Designing a minibinder against a Bacillaceae aldolase

The binder covers a mostly helical surface of 2-dehydro-3-deoxyphosphogluconate aldolase from Bacillaceae, where nonpolar side chains lie among charged ones and short loops. It has 64 residues and meets this surface mainly with its second helix. All structures and binding effects described here are predicted by computation, not measured in a laboratory.

Target sequence: MNLFDTLLEEKIIAILRNVPSSKVIPTAQALTDGGIKLLEITMNSEKALESIYQIRNIYDQDDVFIGAGTVLNKEMAEEAVEAGAQFLISPNLDTSVISYANKHNIDVWPGVMTPTEMVNAWNAGAKAVKLYPAGTLGPQYIKDIKAPLDNIPIIATGGINIENLETYFEAGADAIGVGGQLVQLKLIENNKFEDLEKLAEQFVKTITYGGLLHD

Starting binder sequence: MSEEKRRELEELIREMRELQEALGDEEIKMMLKVAERAKASGSKGMSERVIDLLREFIAEVRSR

Folding the sequences together gives this model.
Amino acid sequence: MNLFDTLLEEKIIAILRNVPSSKVIPTAQALTDGGIKLLEITMNSEKALESIYQIRNIYDQDDVFIGAGTVLNKEMAEEAVEAGAQFLISPNLDTSVISYANKHNIDVWPGVMTPTEMVNAWNAGAKAVKLYPAGTLGPQYIKDIKAPLDNIPIIATGGINIENLETYFEAGADAIGVGGQLVQLKLIENNKFEDLEKLAEQFVKTITYGGLLHD
Amino acid sequence: MSEEKRRELEELIREMRELQEALGDEEIKMMLKVAERAKASGSKGMSERVIDLLREFIAEVRSR
């Protein structure tokens, strides 16, 4: 199954934002034990490139996919891909990042807020878009923007948690990106990796139950 | 993986199991899972990277 199909099937990306570099591997292990298959390291995190490299070399492509987030420009995209990133995510729309990713057969999911940005990303060759900040915009915004643009998959990101995630899927989100509500620094810093694993499992189970109700 | 690297990995796993028994630490438990994945894989590149990672991790744990 290719990466894009895995995104649409699994419907969740765990965002490792500012996880201490020394804790990235046990964090990745706990998340994957909980059923997470897509991991995003934000490029502004401590030693992000080293973390991407480590995960890519410890986990094979069939078990876990590693991507880079906060990829703002082509230079950052090049660095992330050289480190082993399999997909690129950004909060912004930069067509040079999309062009670079497509040339190298790397999935790219640029950040958007508006229909114009969504169409521009799609026309530049992106297969999905990150709608950020989804929590601020709300699920009704997703429903409204999806109505004329139902052919463009949306990864809803920002402010999504266990209590509200189903409402984003009901509104038409195709996947979610979850940072601190799943990848909780307090758990990681206190070595509570079993709790992190259980929380990841809870997200995955909630998505599976919600997916059955809305498929 | 080379026999030397396999033996080294097994020794590191034994050392980590002793630390886990002494400390009961969830981080050590997760790192043991990573080590067991590398042992089962047998891949040369995988085992070498895990060995370096485990050495650094064990040194850090002992410095606590």

Each candidate is made from the best design so far and compared with it. Changes always refer to binder residues.

1. What happens with K33R in helix 2 and M46D in the following loop? The pair is predicted to stabilize the complex and is kept. Arg33 retains the lysine's salt bridge to target Asp33 and also reaches target Glu197, plausibly because its broad guanidinium group can span neighbouring acids. Binder residue 46 shifts from target Ile58 to Asn57. Neither change can be credited separately.

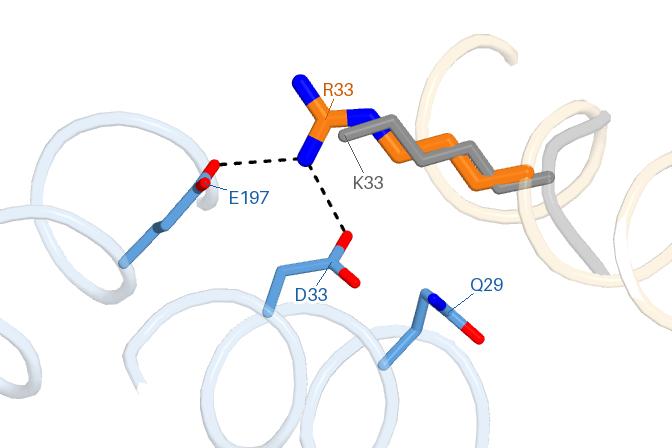
K33R near target Gln29, Asp33 and Glu197, with the old side chain gray, the new one orange and target residues blue, as in all close-ups. Dashes in these pictures mark polar contacts in a single prediction; only those that persist from model to model count as bonds in the text.

2. How does the binder fare with E26Y, R33L and R37H, all in helix 2? The candidate underperforms badly in silico and is dropped, with no reliable placement on the target. The changes remove Glu26's hydrogen bonds to the backbone of target Phe193 and Glu194, along with the arginines that pair with target Asp33, Glu197 and Asp63. Any of these losses could contribute.

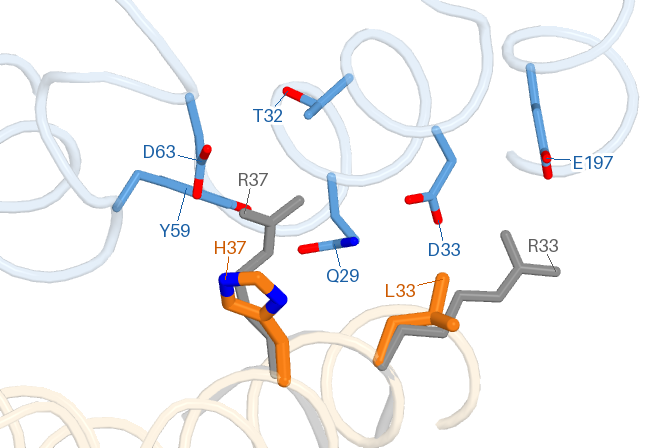
R37H and R33L, overlaid on the earlier design's pose, near target Asp33, Tyr59, Asp63 and Glu197.

3. What does S41R do, further along helix 2? The modelled interaction gets stronger, and the change is carried forward. Serine only grazes target Asp60, whereas arginine lies against it and forms salt bridges with Asp60 and Asp63. A long, positive side chain appears to suit this acidic loop.

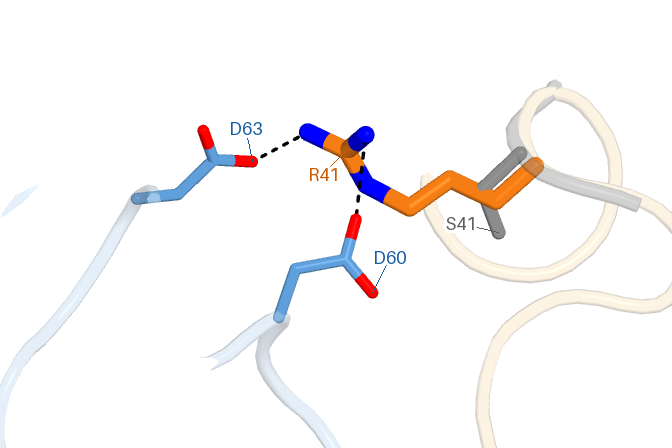
S41R beside target Asp60 and Asp63.

4. What follows from A38V in helix 2 with R49S in helix 3? This candidate is more likely to bind, by the model, and becomes the best design so far. Ala38 has no lasting contact, but the larger valine reaches target Ile58, as binder Val34 and Arg37 now do. Ser49 gives up the arginine's hydrogen bond to target Tyr53 and its contact with Asn57. Better nonpolar packing may outweigh that loss, or the smaller residue may let the binder settle closer.

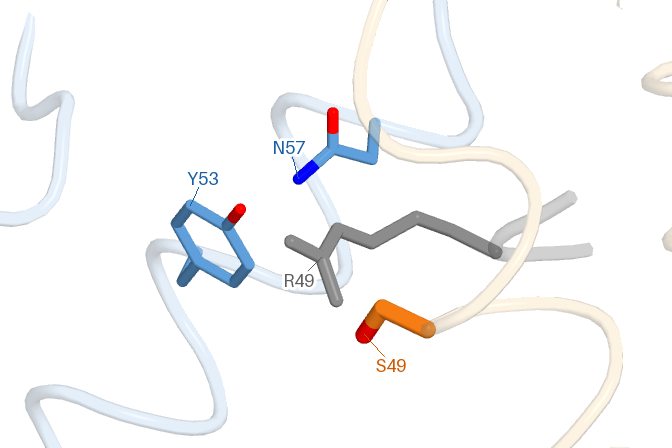
R49S near target Tyr53 and Asn57.

5. What is the effect of M30R in helix 2 with D46M in the loop? They are predicted to destabilize the complex and are not kept. Arg30 preserves the methionine's contacts and gains salt bridges to target Asp33 and Glu197, but binder Arg33 loses Glu197 and binder Lys29 loses Glu194. Met46 also forfeits the hydrogen bonds that Asp46 by now makes to target Tyr53 and, through backbone, Asn57. The new charge pairs may merely displace existing ones.

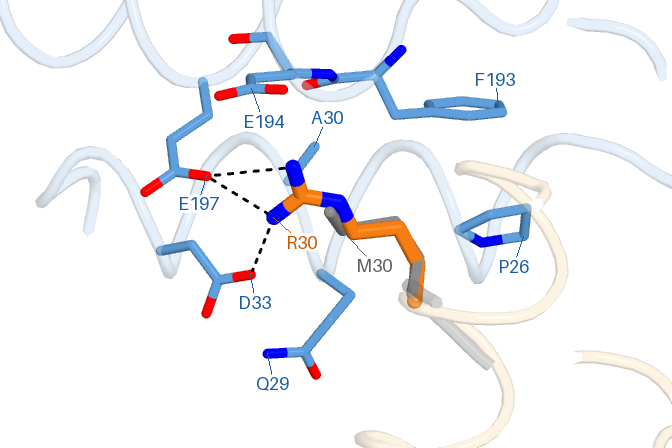
M30R among target Pro26, Ala30, Asp33, Phe193 and Glu197.

6. How do E26L and R37S in helix 2 affect the design? The candidate is far less likely to bind, by the model, which finds no convincing arrangement for it, and it is discarded. Leucine cannot accept the hydrogen bonds that Glu26 takes from the target backbone, and serine lacks the charge with which Arg37 engages target Asp63. Their separate effects are unresolved.

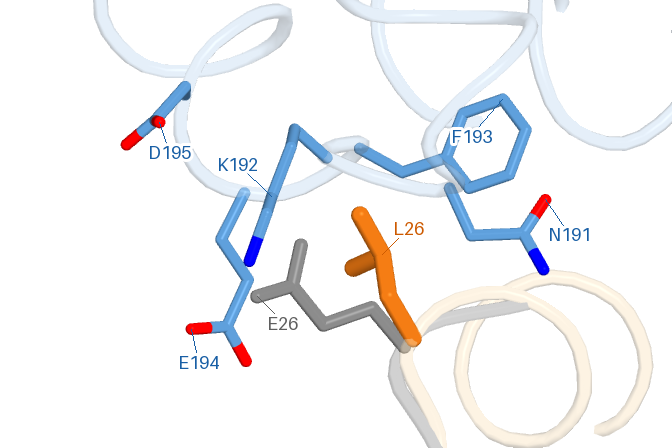
E26L, overlaid on the earlier design's pose, beside target Asn191 through Asp195.

7. What about E26F alone? It underperforms by a wide margin in silico and is rejected. Its position on the target is uncertain, so altering this residue is enough to unsettle the model. Glu26 sits near a like charge, target Glu194, yet its hydrogen bonds to the backbone of Phe193 and Glu194 seem to matter more. An aromatic ring cannot replace them.

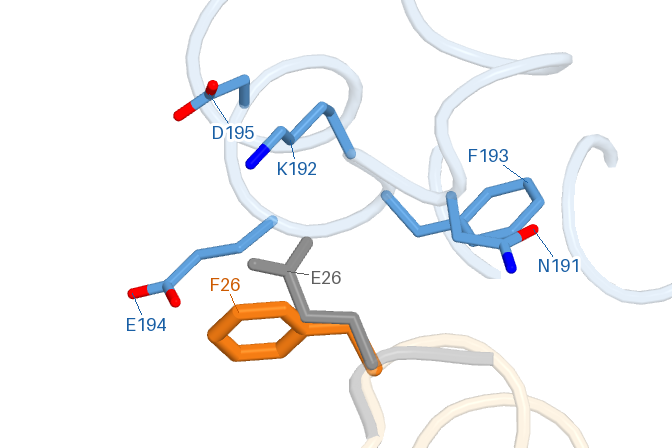
E26F beside target Asn191 through Asp195.

8. What comes of K44V and G45P in the loop, with S47P at the start of helix 3? Together they are predicted to stabilize the complex, and all are carried forward. Pro45 rests against target Asn57, which glycine only brushes, while Val44 makes faint contact with Asn57 and Ile58. Binder Ser49 gains a hydrogen bond to target Gln54, though some packing elsewhere against Asn57 and Ile58 is lost. Pro47 has no persistent target contact. The prolines may stiffen the turn in a useful shape.

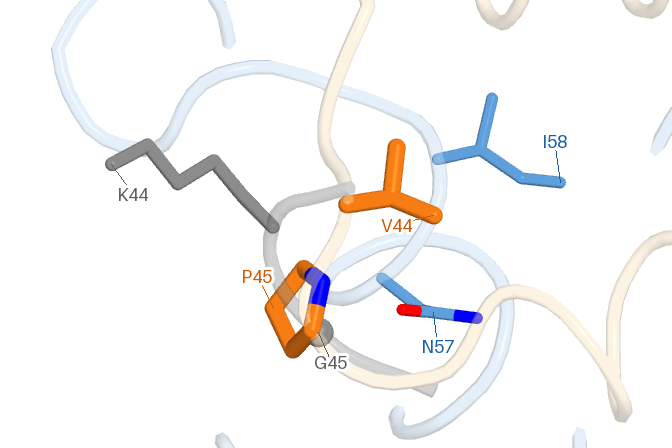
K44V and G45P near target Asn57 and Ile58.

9. Where do E21R in helix 1 and K29L and R37K in helix 2 leave the design? The modelled interaction is about the same, and the changes are not adopted. Position 21 stays clear of the target. Leu29 touches target Glu194 without the former salt bridge, and Lys37 keeps target Tyr59 but loses the bridge to Asp63. These charge pairs therefore seem dispensable, at least in this combination.

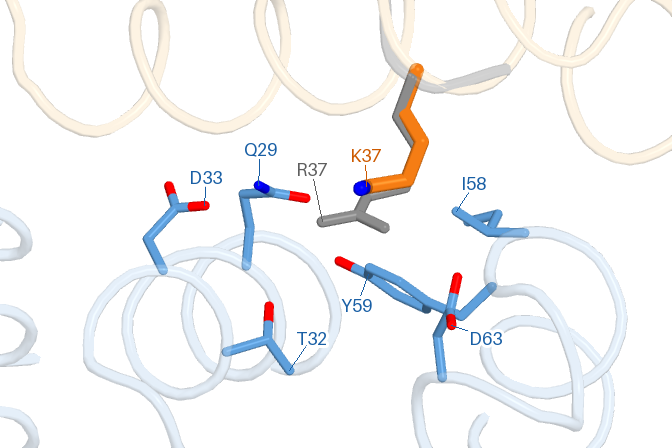
R37K near target Ile58, Tyr59 and Asp63.

10. What results from E26D in helix 2 and D46N in the loop? The candidate performs on a par in silico, so the best design so far stands. Although shorter, Asp26 still hydrogen-bonds to the backbone of target Phe193 and Glu194, losing only the contact with Lys192. Asn46 keeps the hydrogen bonds to target Tyr53 and Asn57. This suggests that position 26 tolerates either acid and that position 46 needs no charge.

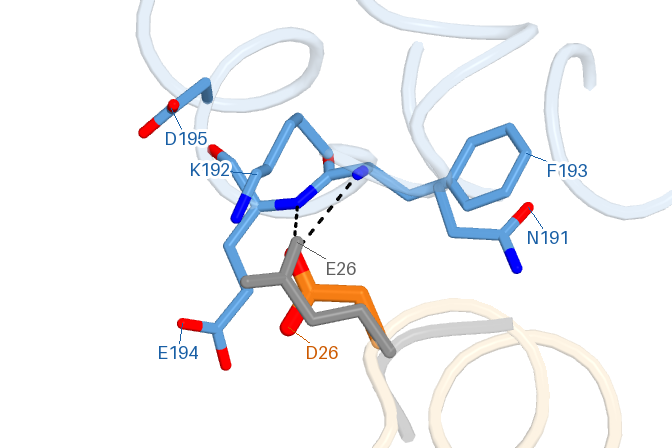
E26D beside target Asn191 through Asp195.

11. How does E27Q in helix 2 compare? It is about as likely to bind, by the model, and is not taken up. Glutamine loses the salt bridge to target Lys23 and the hydrogen bond to Asn191, but bonds to the backbone of Ser22 and still lies against Lys23, Pro26 and Phe193. Length and polarity may count for more here than charge.

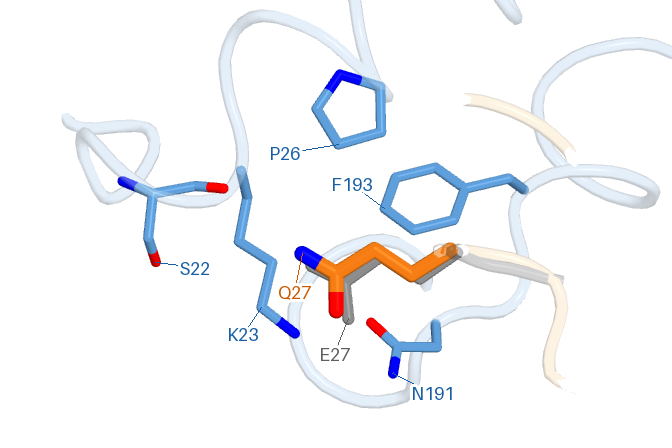
E27Q among target Ser22, Lys23, Pro26, Asn191 and Phe193.

12. What do R37T and R41F in helix 2 bring about? They are predicted to destabilize the complex severely, leaving no trustworthy pose, and are dropped. Arg37 meets target Tyr59 and Asp63, while Arg41 at this stage touches Asp60 and hydrogen-bonds to the backbone of target Asn57 and Ile58. Neither replacement offers a long, positive side chain. Since Lys37 is tolerated without its salt bridge, the loss of Arg41 or of reach and charge at 37 is the likelier cause.

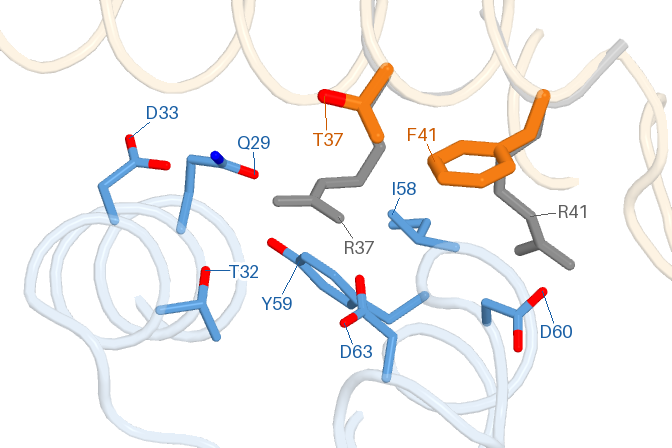
R37T and R41F, overlaid on the earlier design's pose, near target Ile58, Tyr59, Asp60 and Asp63.

13. What happens with E27S and M31S in helix 2? The modelled interaction gets weaker, and the pair is set aside. Ser27 still touches target Asn191 and Phe193 but no longer reaches Lys23 or Pro26. Ser31 loses the methionine's hold on target Ile25 and Pro26. Small polar residues probably leave this nonpolar patch poorly covered.

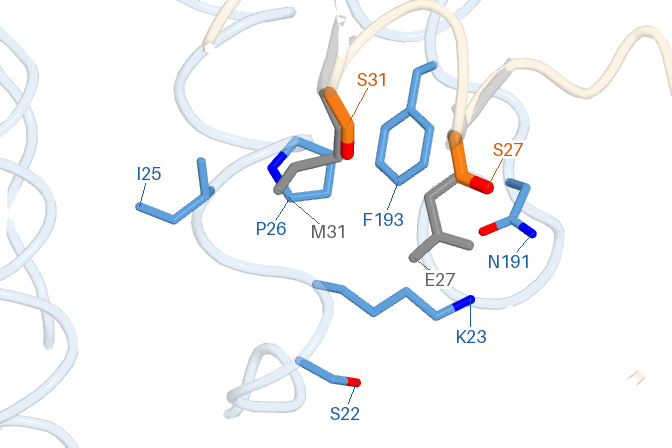
E27S and M31S near target Lys23, Ile25, Pro26, Asn191 and Phe193.

14. How does the binder respond to E26I in helix 2 and P45S in the loop? It underperforms heavily in silico, and neither change is kept. Ile26 still touches target Phe193 and Glu194 but makes no hydrogen bonds to their backbone. Ser45 trades packing against target Asn57 for a hydrogen bond, and binder Met30 loses target Gln29. Given the E26F result, position 26 is the main suspect.

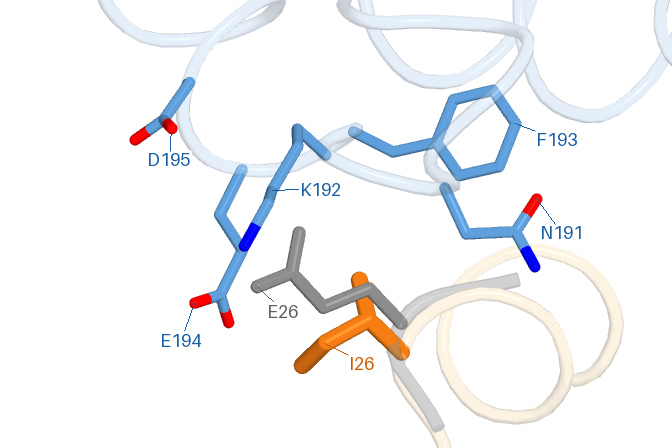
E26I beside target Asn191 through Asp195.

15. What is the result of M30E in helix 2, L53M in helix 3 and R64Y at the C-terminus? The candidate is less likely to bind, by the model, and is not retained. Glu30 loses target Gln29 and brings negative charge close to target Asp33 and Glu197. That repulsion may outweigh Met53's added contact with target Ile58 and the removal of Arg64's like charge near target Lys23.

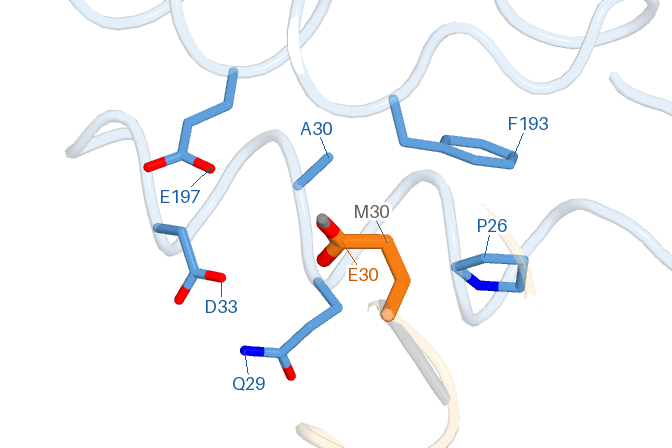
M30E among target Pro26, Ala30, Asp33, Phe193 and Glu197.

The best design overall is candidate 8, which carries K33R, A38V, S41R, K44V, G45P, M46D, S47P and R49S. It far outperforms the starting binder in silico, with a confidently predicted interface.

Final binder sequence: MSEEKRRELEELIREMRELQEALGDEEIKMMLRVAERVKARGSVPDPESVIDLLREFIAEVRSR

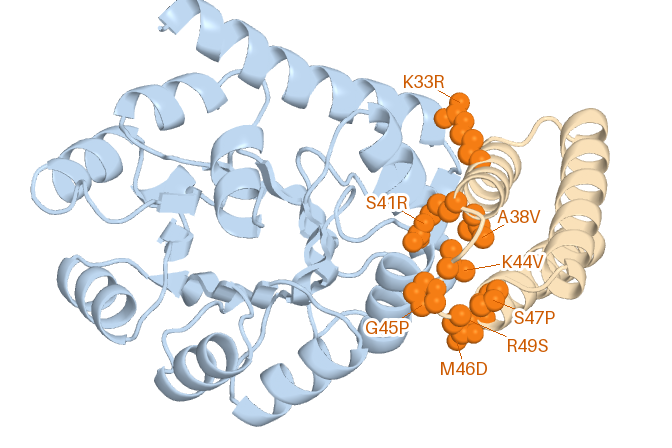
The whole final complex, with the target pale blue, the binder pale orange and side chains that differ from the start as orange spheres.

The predictions favor an acid at binder position 26, glutamate or aspartate, bonded to the backbone of target Phe193 and Glu194. Beside it, they favor a long polar residue at 27 and nonpolar side chains at 30, 31, 34 and 38 to cover target Ile25, Pro26, Ile58 and Phe193. Arginine suits binder position 33, facing target Asp33 and Glu197, and position 41, by the loop bearing target Asp60, while 37 accepts arginine or lysine. Near target Tyr53 and Asn57, the preferred binder has a proline-containing turn with aspartate or asparagine at 46.

The clearest thing to avoid is an aromatic or aliphatic residue at binder position 26. On evidence from combined changes only, the predictions also disfavor either charge at 30, shrinking 27 and 31 together, and stripping the positive side chains from 37 and 41.